Researcher: How does a nanobody grip a surface where positive and negative side chains crowd together? The target is a bacterial ArsC family transcriptional regulator, and each chain is numbered sequentially.

Target: MNIQIIGTKKCKDTQKVERFFKDRSIKYHFADLKERGISVGELNKISSGRDPEDLINKNSVTFKKKNFIYMDYNPLEEILEHPDLLVTPIIRSGNRVIIGFDQKAIKSLIEE

Starting nanobody: EVQLVESGGGLVQAGGSLRLSCVASGITISSNSMAWYRQPPGNERDWVATIRGDKTYYADSVKGRFTVSRDNAKNTLYLQMNSLEPEDTATYYCWDDDNLIWGQGTLVTVSS

Predicted structure:
Amino acid sequence: MNIQIIGTKKCKDTQKVERFFKDRSIKYHFADLKERGISVGELNKISSGRDPEDLINKNSVTFKKKNFIYMDYNPLEEILEHPDLLVTPIIRSGNRVIIGFDQKAIKSLIEE
Amino acid sequence: EVQLVESGGGLVQAGGSLRLSCVASGITISSNSMAWYRQPPGNERDWVATIRGDKTYYADSVKGRFTVSRDNAKNTLYLQMNSLEPEDTATYYCWDDDNLIWGQGTLVTVSS
Repeated sequence: MNIQIIGTKKCKDTQKVERFFKDRSIKYHFADLKERGISVGELNKISSGRDPEDLINKNSVTFKKKNFIYMDYNPLEEILEHPDLLVTPIIRSGNRVIIGFDQKAIKSLIEE
Repeated sequence: EVQLVESGGGLVQAGGSLRLSCVASGITISSNSMAWYRQPPGNERDWVATIRGDKTYYADSVKGRFTVSRDNAKNTLYLQMNSLEPEDTATYYCWDDDNLIWGQGTLVTVSS
């Protein structure tokens, strides 16, 4: 089972997911969103079956700066250009995608 | 069956150079986000470099010394490692971000 965590080093929920796996000796690899952003392929798999708006971090500096609250925009295109718009952490394994520190979902993932 | 197979590891003296290869089979990697990771003895896997289209990204510890590239005709990912230091000693793994697939790893040992 190959587990990817997409997040940032300063994101508290990202740190919680990493600790959850480390405490259980579960191997994962961390993809630092700030260092390498996100690919179209990754984002397509993350957004599959989801409302793209749910992937937007509305507390991000970029979201506030662009005033998206008051206008239409394409969430996926904006995330590709400005990766800080992406909610973190995102946990991927196989076709499973978990957003945030959802302990029930994460526990279910590692028990499968 | 999809496989990533690394090669080109070995023993090299500090200051030396080495080129790693990762041959993909069962998939075409030309449009994928591809990465190199390394696992130093007794440590976790650390991100080294990512290539996505024409863009490349590097961990701070390897910037200016390592170059990631690919040859689409050979379906092969490369890591050129220059100015090697003993701290670069690790098993190096090829990784496909899009499909969440690891290679088997190739050992690089840098002697002082």

Modeller: Those side chains offer both charged tips to pair with and hydrocarbon stems to lean on. Initially, binder W47 and Y57 rest against target R36, while the CDR3 loop reaches target N2, Q4, E42 and R92. All structures and binding outcomes here are computed estimates, not measurements.

Researcher: Which binds more strongly, the starting design or a candidate with Y57I and D97N?

Modeller: The start is predicted to, so it stays. Binder Y57 touches target R36, and binder D97 forms a salt bridge with that arginine and a hydrogen bond with target Q4. The candidate has no reliable placement, leaving its contacts unknown.

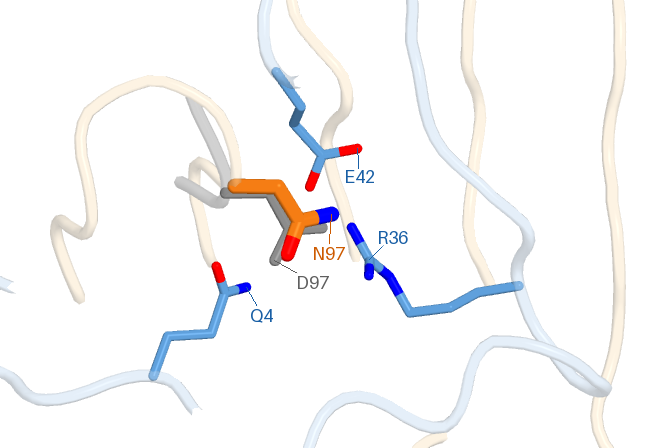
D97N near target Q4, R36 and E42, with the old side chain gray, the new one orange and target residues blue. The close-ups each come from a single predicted structure, whose polar contacts are dashed; the text counts only contacts that most of the models share.

Researcher: What do R52Y and Y57K do to affinity?

Modeller: They raise predicted affinity and are carried forward. Binder R52 hydrogen-bonds to the backbone of target R36 but brings two positive charges together. Now binder Y52 grazes target V40, and binder K57 supplies that backbone bond. Less repulsion may outweigh the hydrogen bonds lost to target H29, S39 and K45.

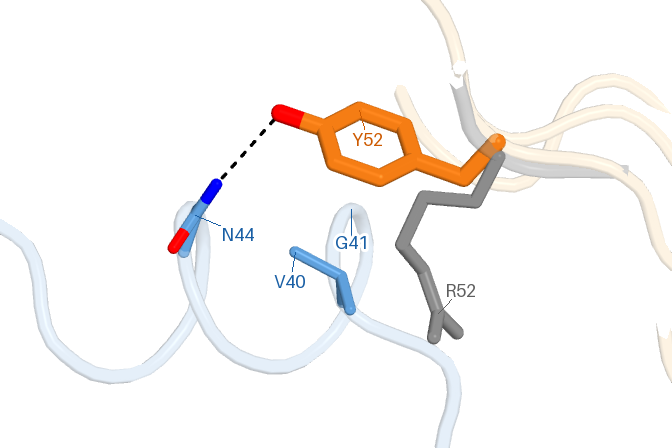
R52Y near target V40, G41 and N44, with the old binder overlaid on the new pose.

Researcher: Are S33T and Y52A favourable for binding?

Modeller: They look neutral in the prediction and are not kept. Binder T33 retains serine's hydrogen bond to target S39, while A52 trades a glancing contact with target V40 for one with S39. The binder's aromatic ring seems to add little.

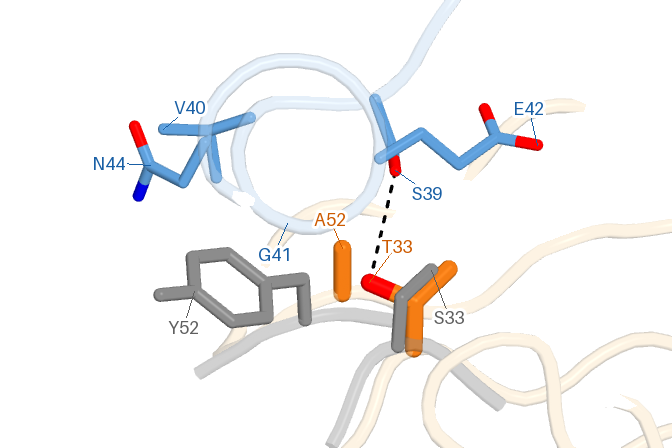
S33T and Y52A near target S39, V40 and G41.

Researcher: How does S33L with T50N rank against the best design so far?

Modeller: Far weaker, by prediction, with no dependable pose. Leucine cannot make binder S33's side-chain hydrogen bond to target S39 and may be too bulky. Binder T50 has no steady contact, but its substitution could also matter.

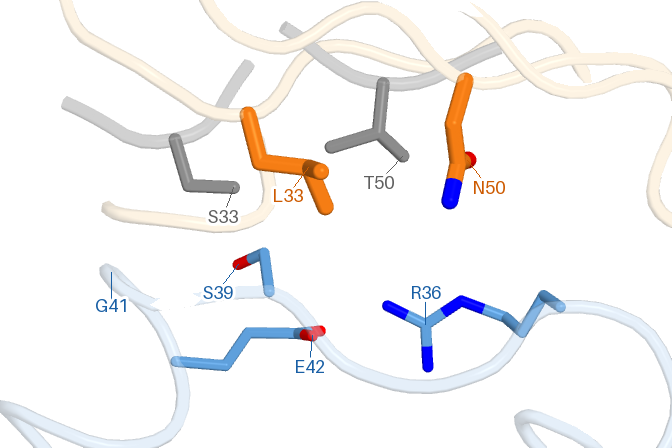
S33L and T50N near target R36, S39 and E42.

Researcher: What happens to affinity with D98Y and L100I?

Modeller: It is predicted to fall. Binder D98 skims target G41, K45 and R92, while binder L100 nestles against target Q4, R92 and S93. The new contacts are uncertain; tyrosine is the bigger chemical change, but neither substitution is isolated.

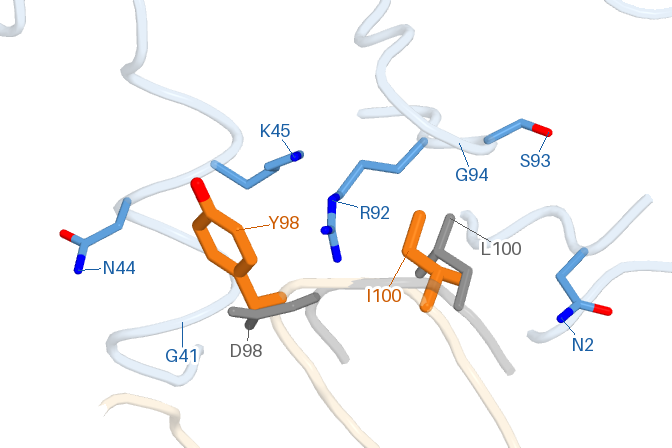
D98Y and L100I near target G41, K45, R92 and S93.

Researcher: Do S33H and D97Q help or hurt?

Modeller: They hurt modelled binding greatly. Binder S33 bonds to target S39, and binder D97 lies against target R36 and E42. Both replacements are larger, so crowding is possible, though no trustworthy pose shows it.

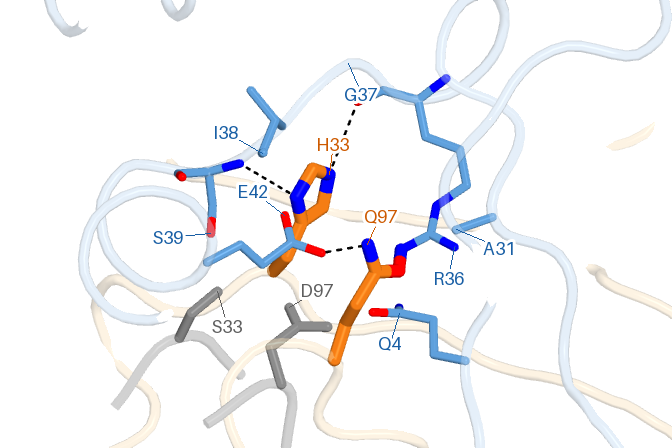
S33H and D97Q near target R36, S39 and E42.

Researcher: Which is stronger, the best design so far or one with D97N and L100G?

Modeller: The best design so far, by a wide computed margin. Asparagine removes the charge facing target R36, and glycine removes the side chain lying on target Q4, R92 and S93. Glycine may also loosen the loop, but the pose is unresolved.

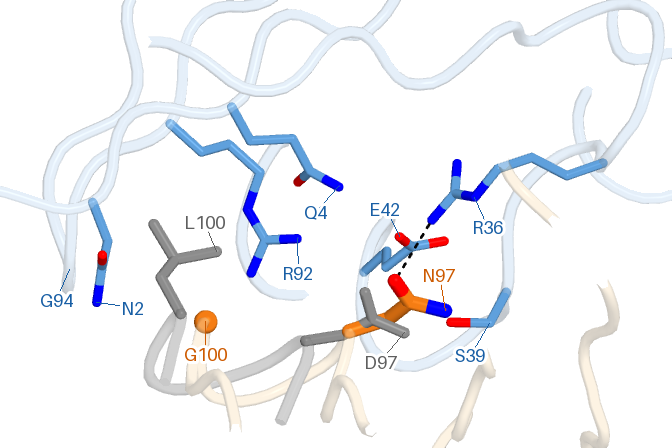
D97N and L100G near target Q4, R36, E42 and R92.

Researcher: How do Y52K and K57Q affect affinity?

Modeller: They lower the expected affinity, and placement becomes uncertain. Binder Y52 only brushes target V40, whereas binder K57 bonds to target R36's backbone. Disturbing that bond, or restoring positive charge at binder position 52, could be responsible.

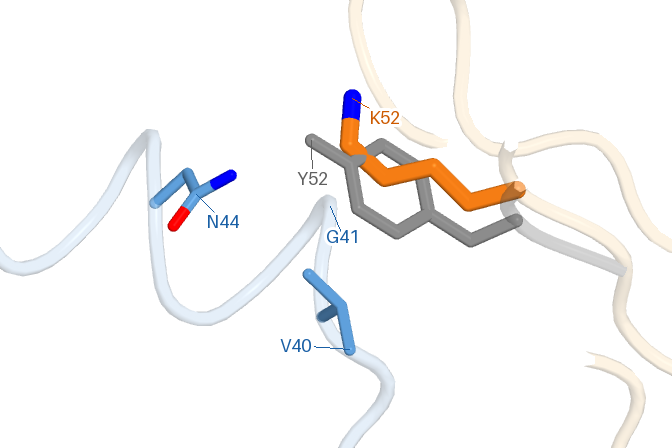
Y52K near target V40, G41 and N44.

Researcher: Is D97S with D98S favourable?

Modeller: It is predicted to be strongly unfavourable. The binder's aspartates reach target R36 and E42 and, lightly, G41 and K45. Serines may be too short to cover this patch, though their contacts cannot be assigned.

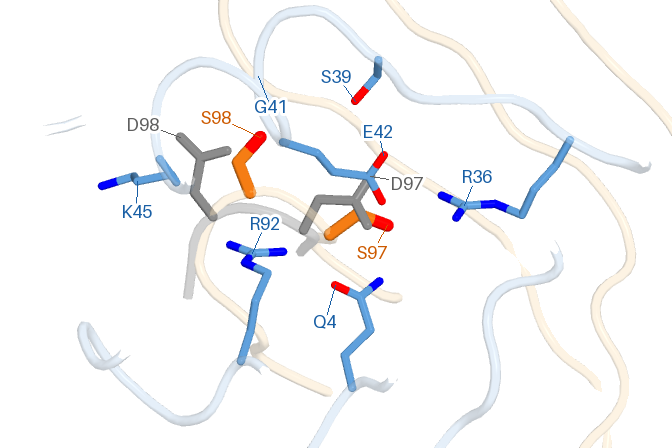
D97S and D98S near target R36, G41, E42 and K45.

Researcher: Where does a candidate with Y52E and D97H rank?

Modeller: Below the best design so far in predicted strength, without a settled pose. Binder Y52 has little contact with target V40 to lose. Histidine may fit poorly where binder D97 meets target R36 and E42, but the effects cannot be separated.

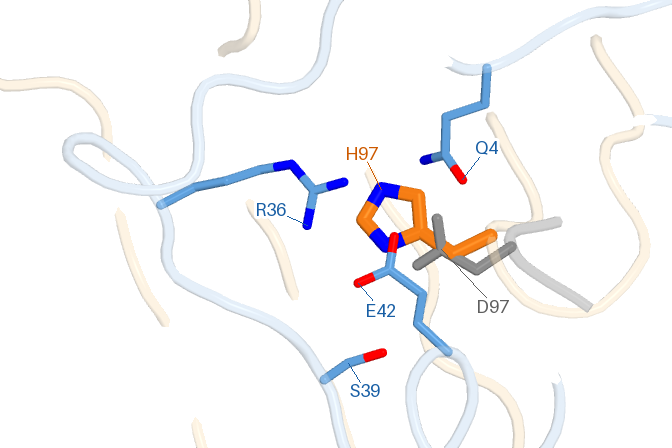
D97H near target Q4, R36 and E42.

Researcher: What do K55R and D97N do to affinity?

Modeller: Computed affinity drops sharply, and no clear pose emerges. Binder K55 has no lasting target contact. D97N recurs in weaker candidates, suggesting that a polar amide is a poor replacement for aspartate beside target R36 and E42.

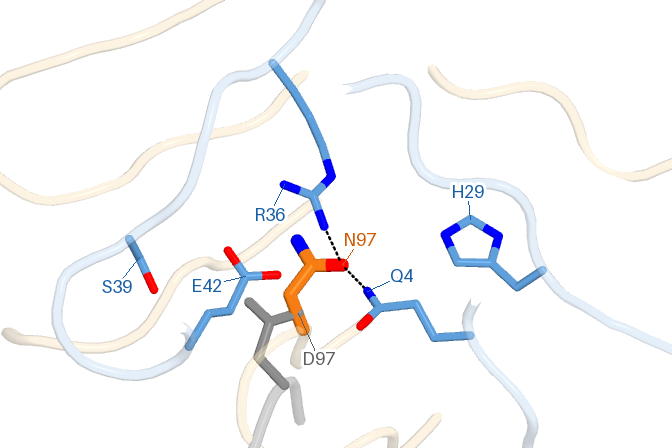
D97N near target R36, S39 and E42.

Researcher: Are D97H and D98F favourable or unfavourable?

Modeller: Very unfavourable, the prediction says. Rings replace the binder aspartates at target R36 and E42 and beside target G41. They may be hard to accommodate, although the geometry is too uncertain to tell.

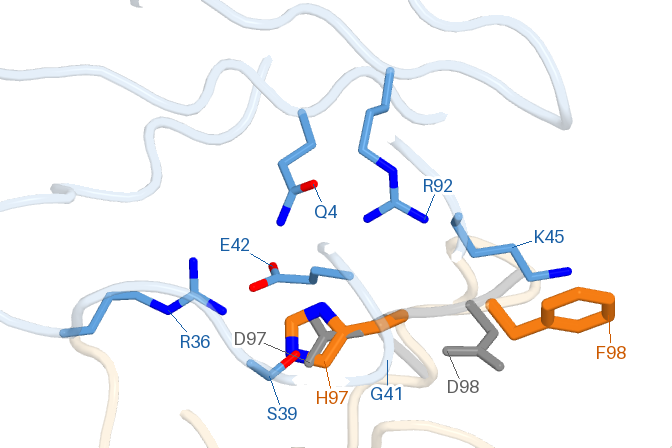
D97H and D98F overlaid on the earlier design's pose, near target R36, G41, E42 and R92.

Researcher: How does D97L with L100I compare with the best design so far?

Modeller: It is predicted to bind far more strongly, and both are kept. Binder L97 gives up the salt bridge but lies against target R36 and E42, retaining its backbone bond to target R92. Plausibly, leucine fits their hydrocarbon stems while escaping aspartate's repulsion from E42. Binder I100 keeps leucine's contacts, binder Y37 gains a hydrogen bond to target R36, and binder W102 shifts from target H29 to N2. The credit belongs to the pair.

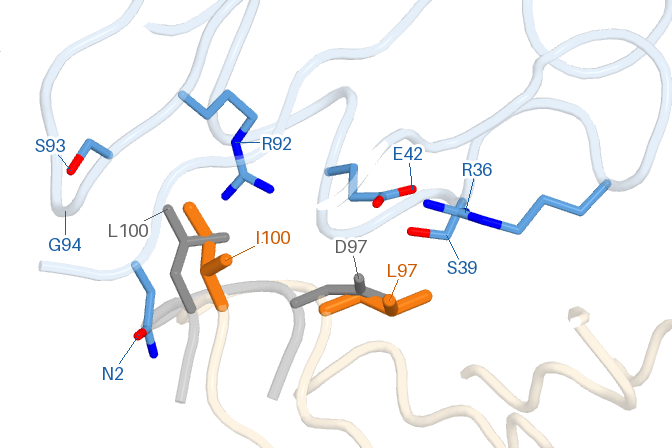
D97L and L100I near target N2, R36, E42 and R92.

Researcher: How does affinity respond to Y52E and D54G?

Modeller: Predicted affinity rises, and both carry forward. Where binder Y52 simply touches target V40, E52 also hydrogen-bonds to its backbone and contacts target S39. A carboxylate suits a backbone NH, which may explain the gain. Binder position 54 makes no steady contact either way, though glycine could help the loop adjust.

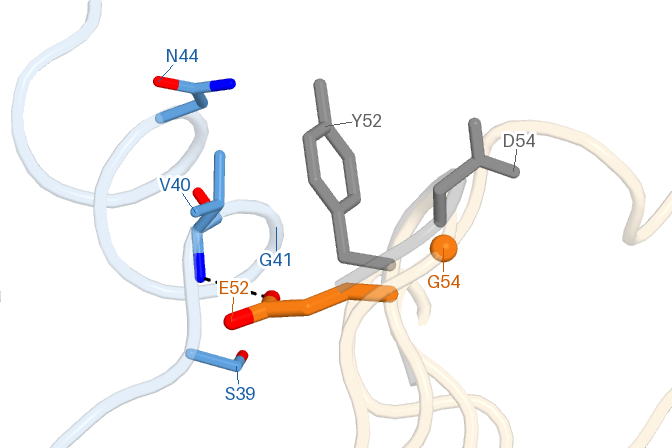
Y52E and D54G near target S39, V40 and G41.

Researcher: Do N99K and I100R favour binding?

Modeller: They are heavily unfavourable in the model, with no credible placement. Binder N99 grazes target K45 and R92, and binder I100 rests on target N2, R92 and S93. Added positive charges probably repel this basic patch.

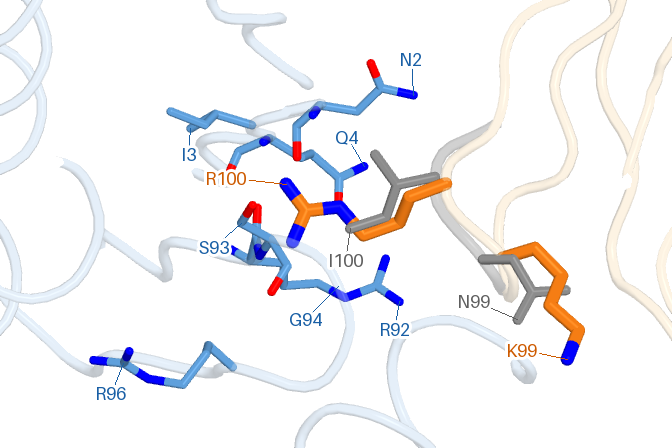
N99K and I100R overlaid on the earlier design's pose, near target N2, R92 and S93.

Researcher: Is a candidate with I29L and N32H stronger or weaker?

Modeller: Stronger, as predicted affinity goes, so both are kept. Neither binder position steadily touches the target before or after. Binder I100 gains packing against target Q4 and loses it against target N2 and S93, but the contacts do not explain the improvement.

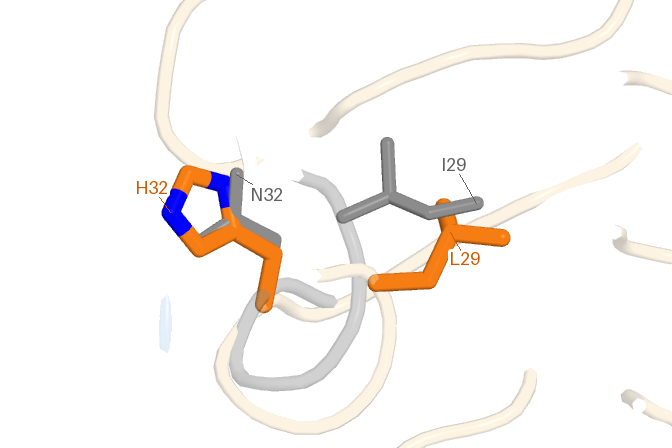
I29L and N32H, with no target residue close enough to draw.

Researcher: What do S33Y and L97V do to affinity?

Modeller: They greatly reduce modelled affinity. Binder S33 now hydrogen-bonds to target G41's backbone; tyrosine loses that bond and leans on target S39 and E42. Binder V97 still touches target E42 but misses R36, perhaps because valine is shorter. Either loss could matter.

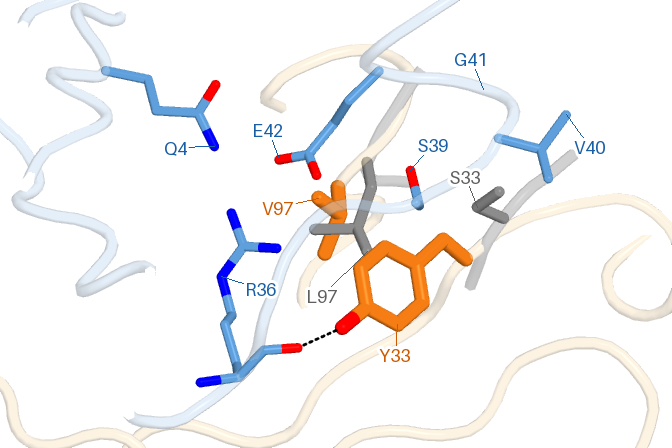
S33Y and L97V near target R36, S39, G41 and E42.

Researcher: Is W95Y with D98L favourable or unfavourable?

Modeller: Markedly unfavourable, by prediction. Binder W95 rests on target H29, whereas Y95 hydrogen-bonds to target Q4 instead. Binder L98 keeps aspartate's contacts, but hydrogen bonds rearrange around target G41, binder L97 leaves target R36, and binder W102 leaves target N2. The new bonds apparently cannot repay the lost packing.

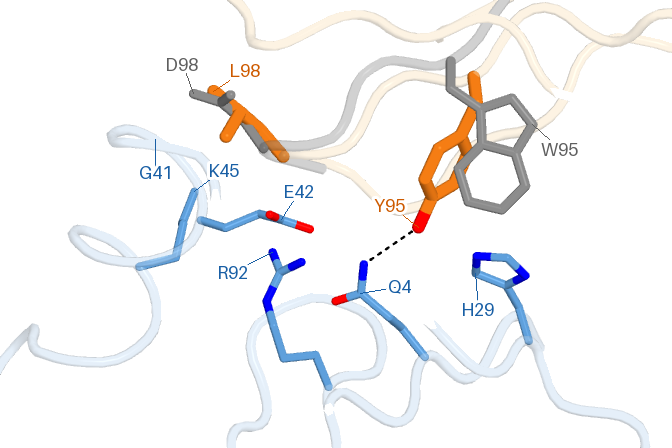
W95Y and D98L near target Q4, H29, G41 and R92.

Researcher: Which design is best overall?

Modeller: The one carrying I29L, N32H, R52E, D54G, Y57K, D97L and L100I relative to the start. Its predicted binding is far stronger, and its interface is confidently modelled.

Final nanobody: EVQLVESGGGLVQAGGSLRLSCVASGITLSSHSMAWYRQPPGNERDWVATIEGGKTKYADSVKGRFTVSRDNAKNTLYLQMNSLEPEDTATYYCWDLDNIIWGQGTLVTVSS

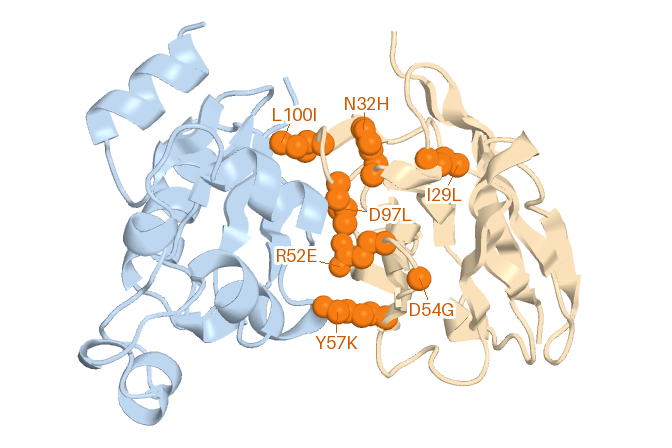
The whole final complex, with the target pale blue, the binder pale orange and side chains that differ from the start as orange spheres.

Researcher: What does this target want from a binder?

Modeller: The predictions favour aliphatic packing framed by backbone hydrogen bonds. Binder L97 spans target R36 and E42, binder I100 covers target Q4 and R92, and their loop's backbone bonds to target N2 and R92. Binder tryptophans 47, 95 and 102 rest on target R36, H29 and N2 respectively, while binder Y37 bonds to that same arginine. A small hydroxyl side chain at binder position 33, glutamate at 52 and lysine at 57 engage the target backbone at G41, V40 and R36.

Because substitutions come in pairs, individual preferences remain inferences. The predictions argue against bulk at binder position 33, polar replacements or shorter side chains at 97, large hydrophobic groups at 98, and positive charge at 99 and 100.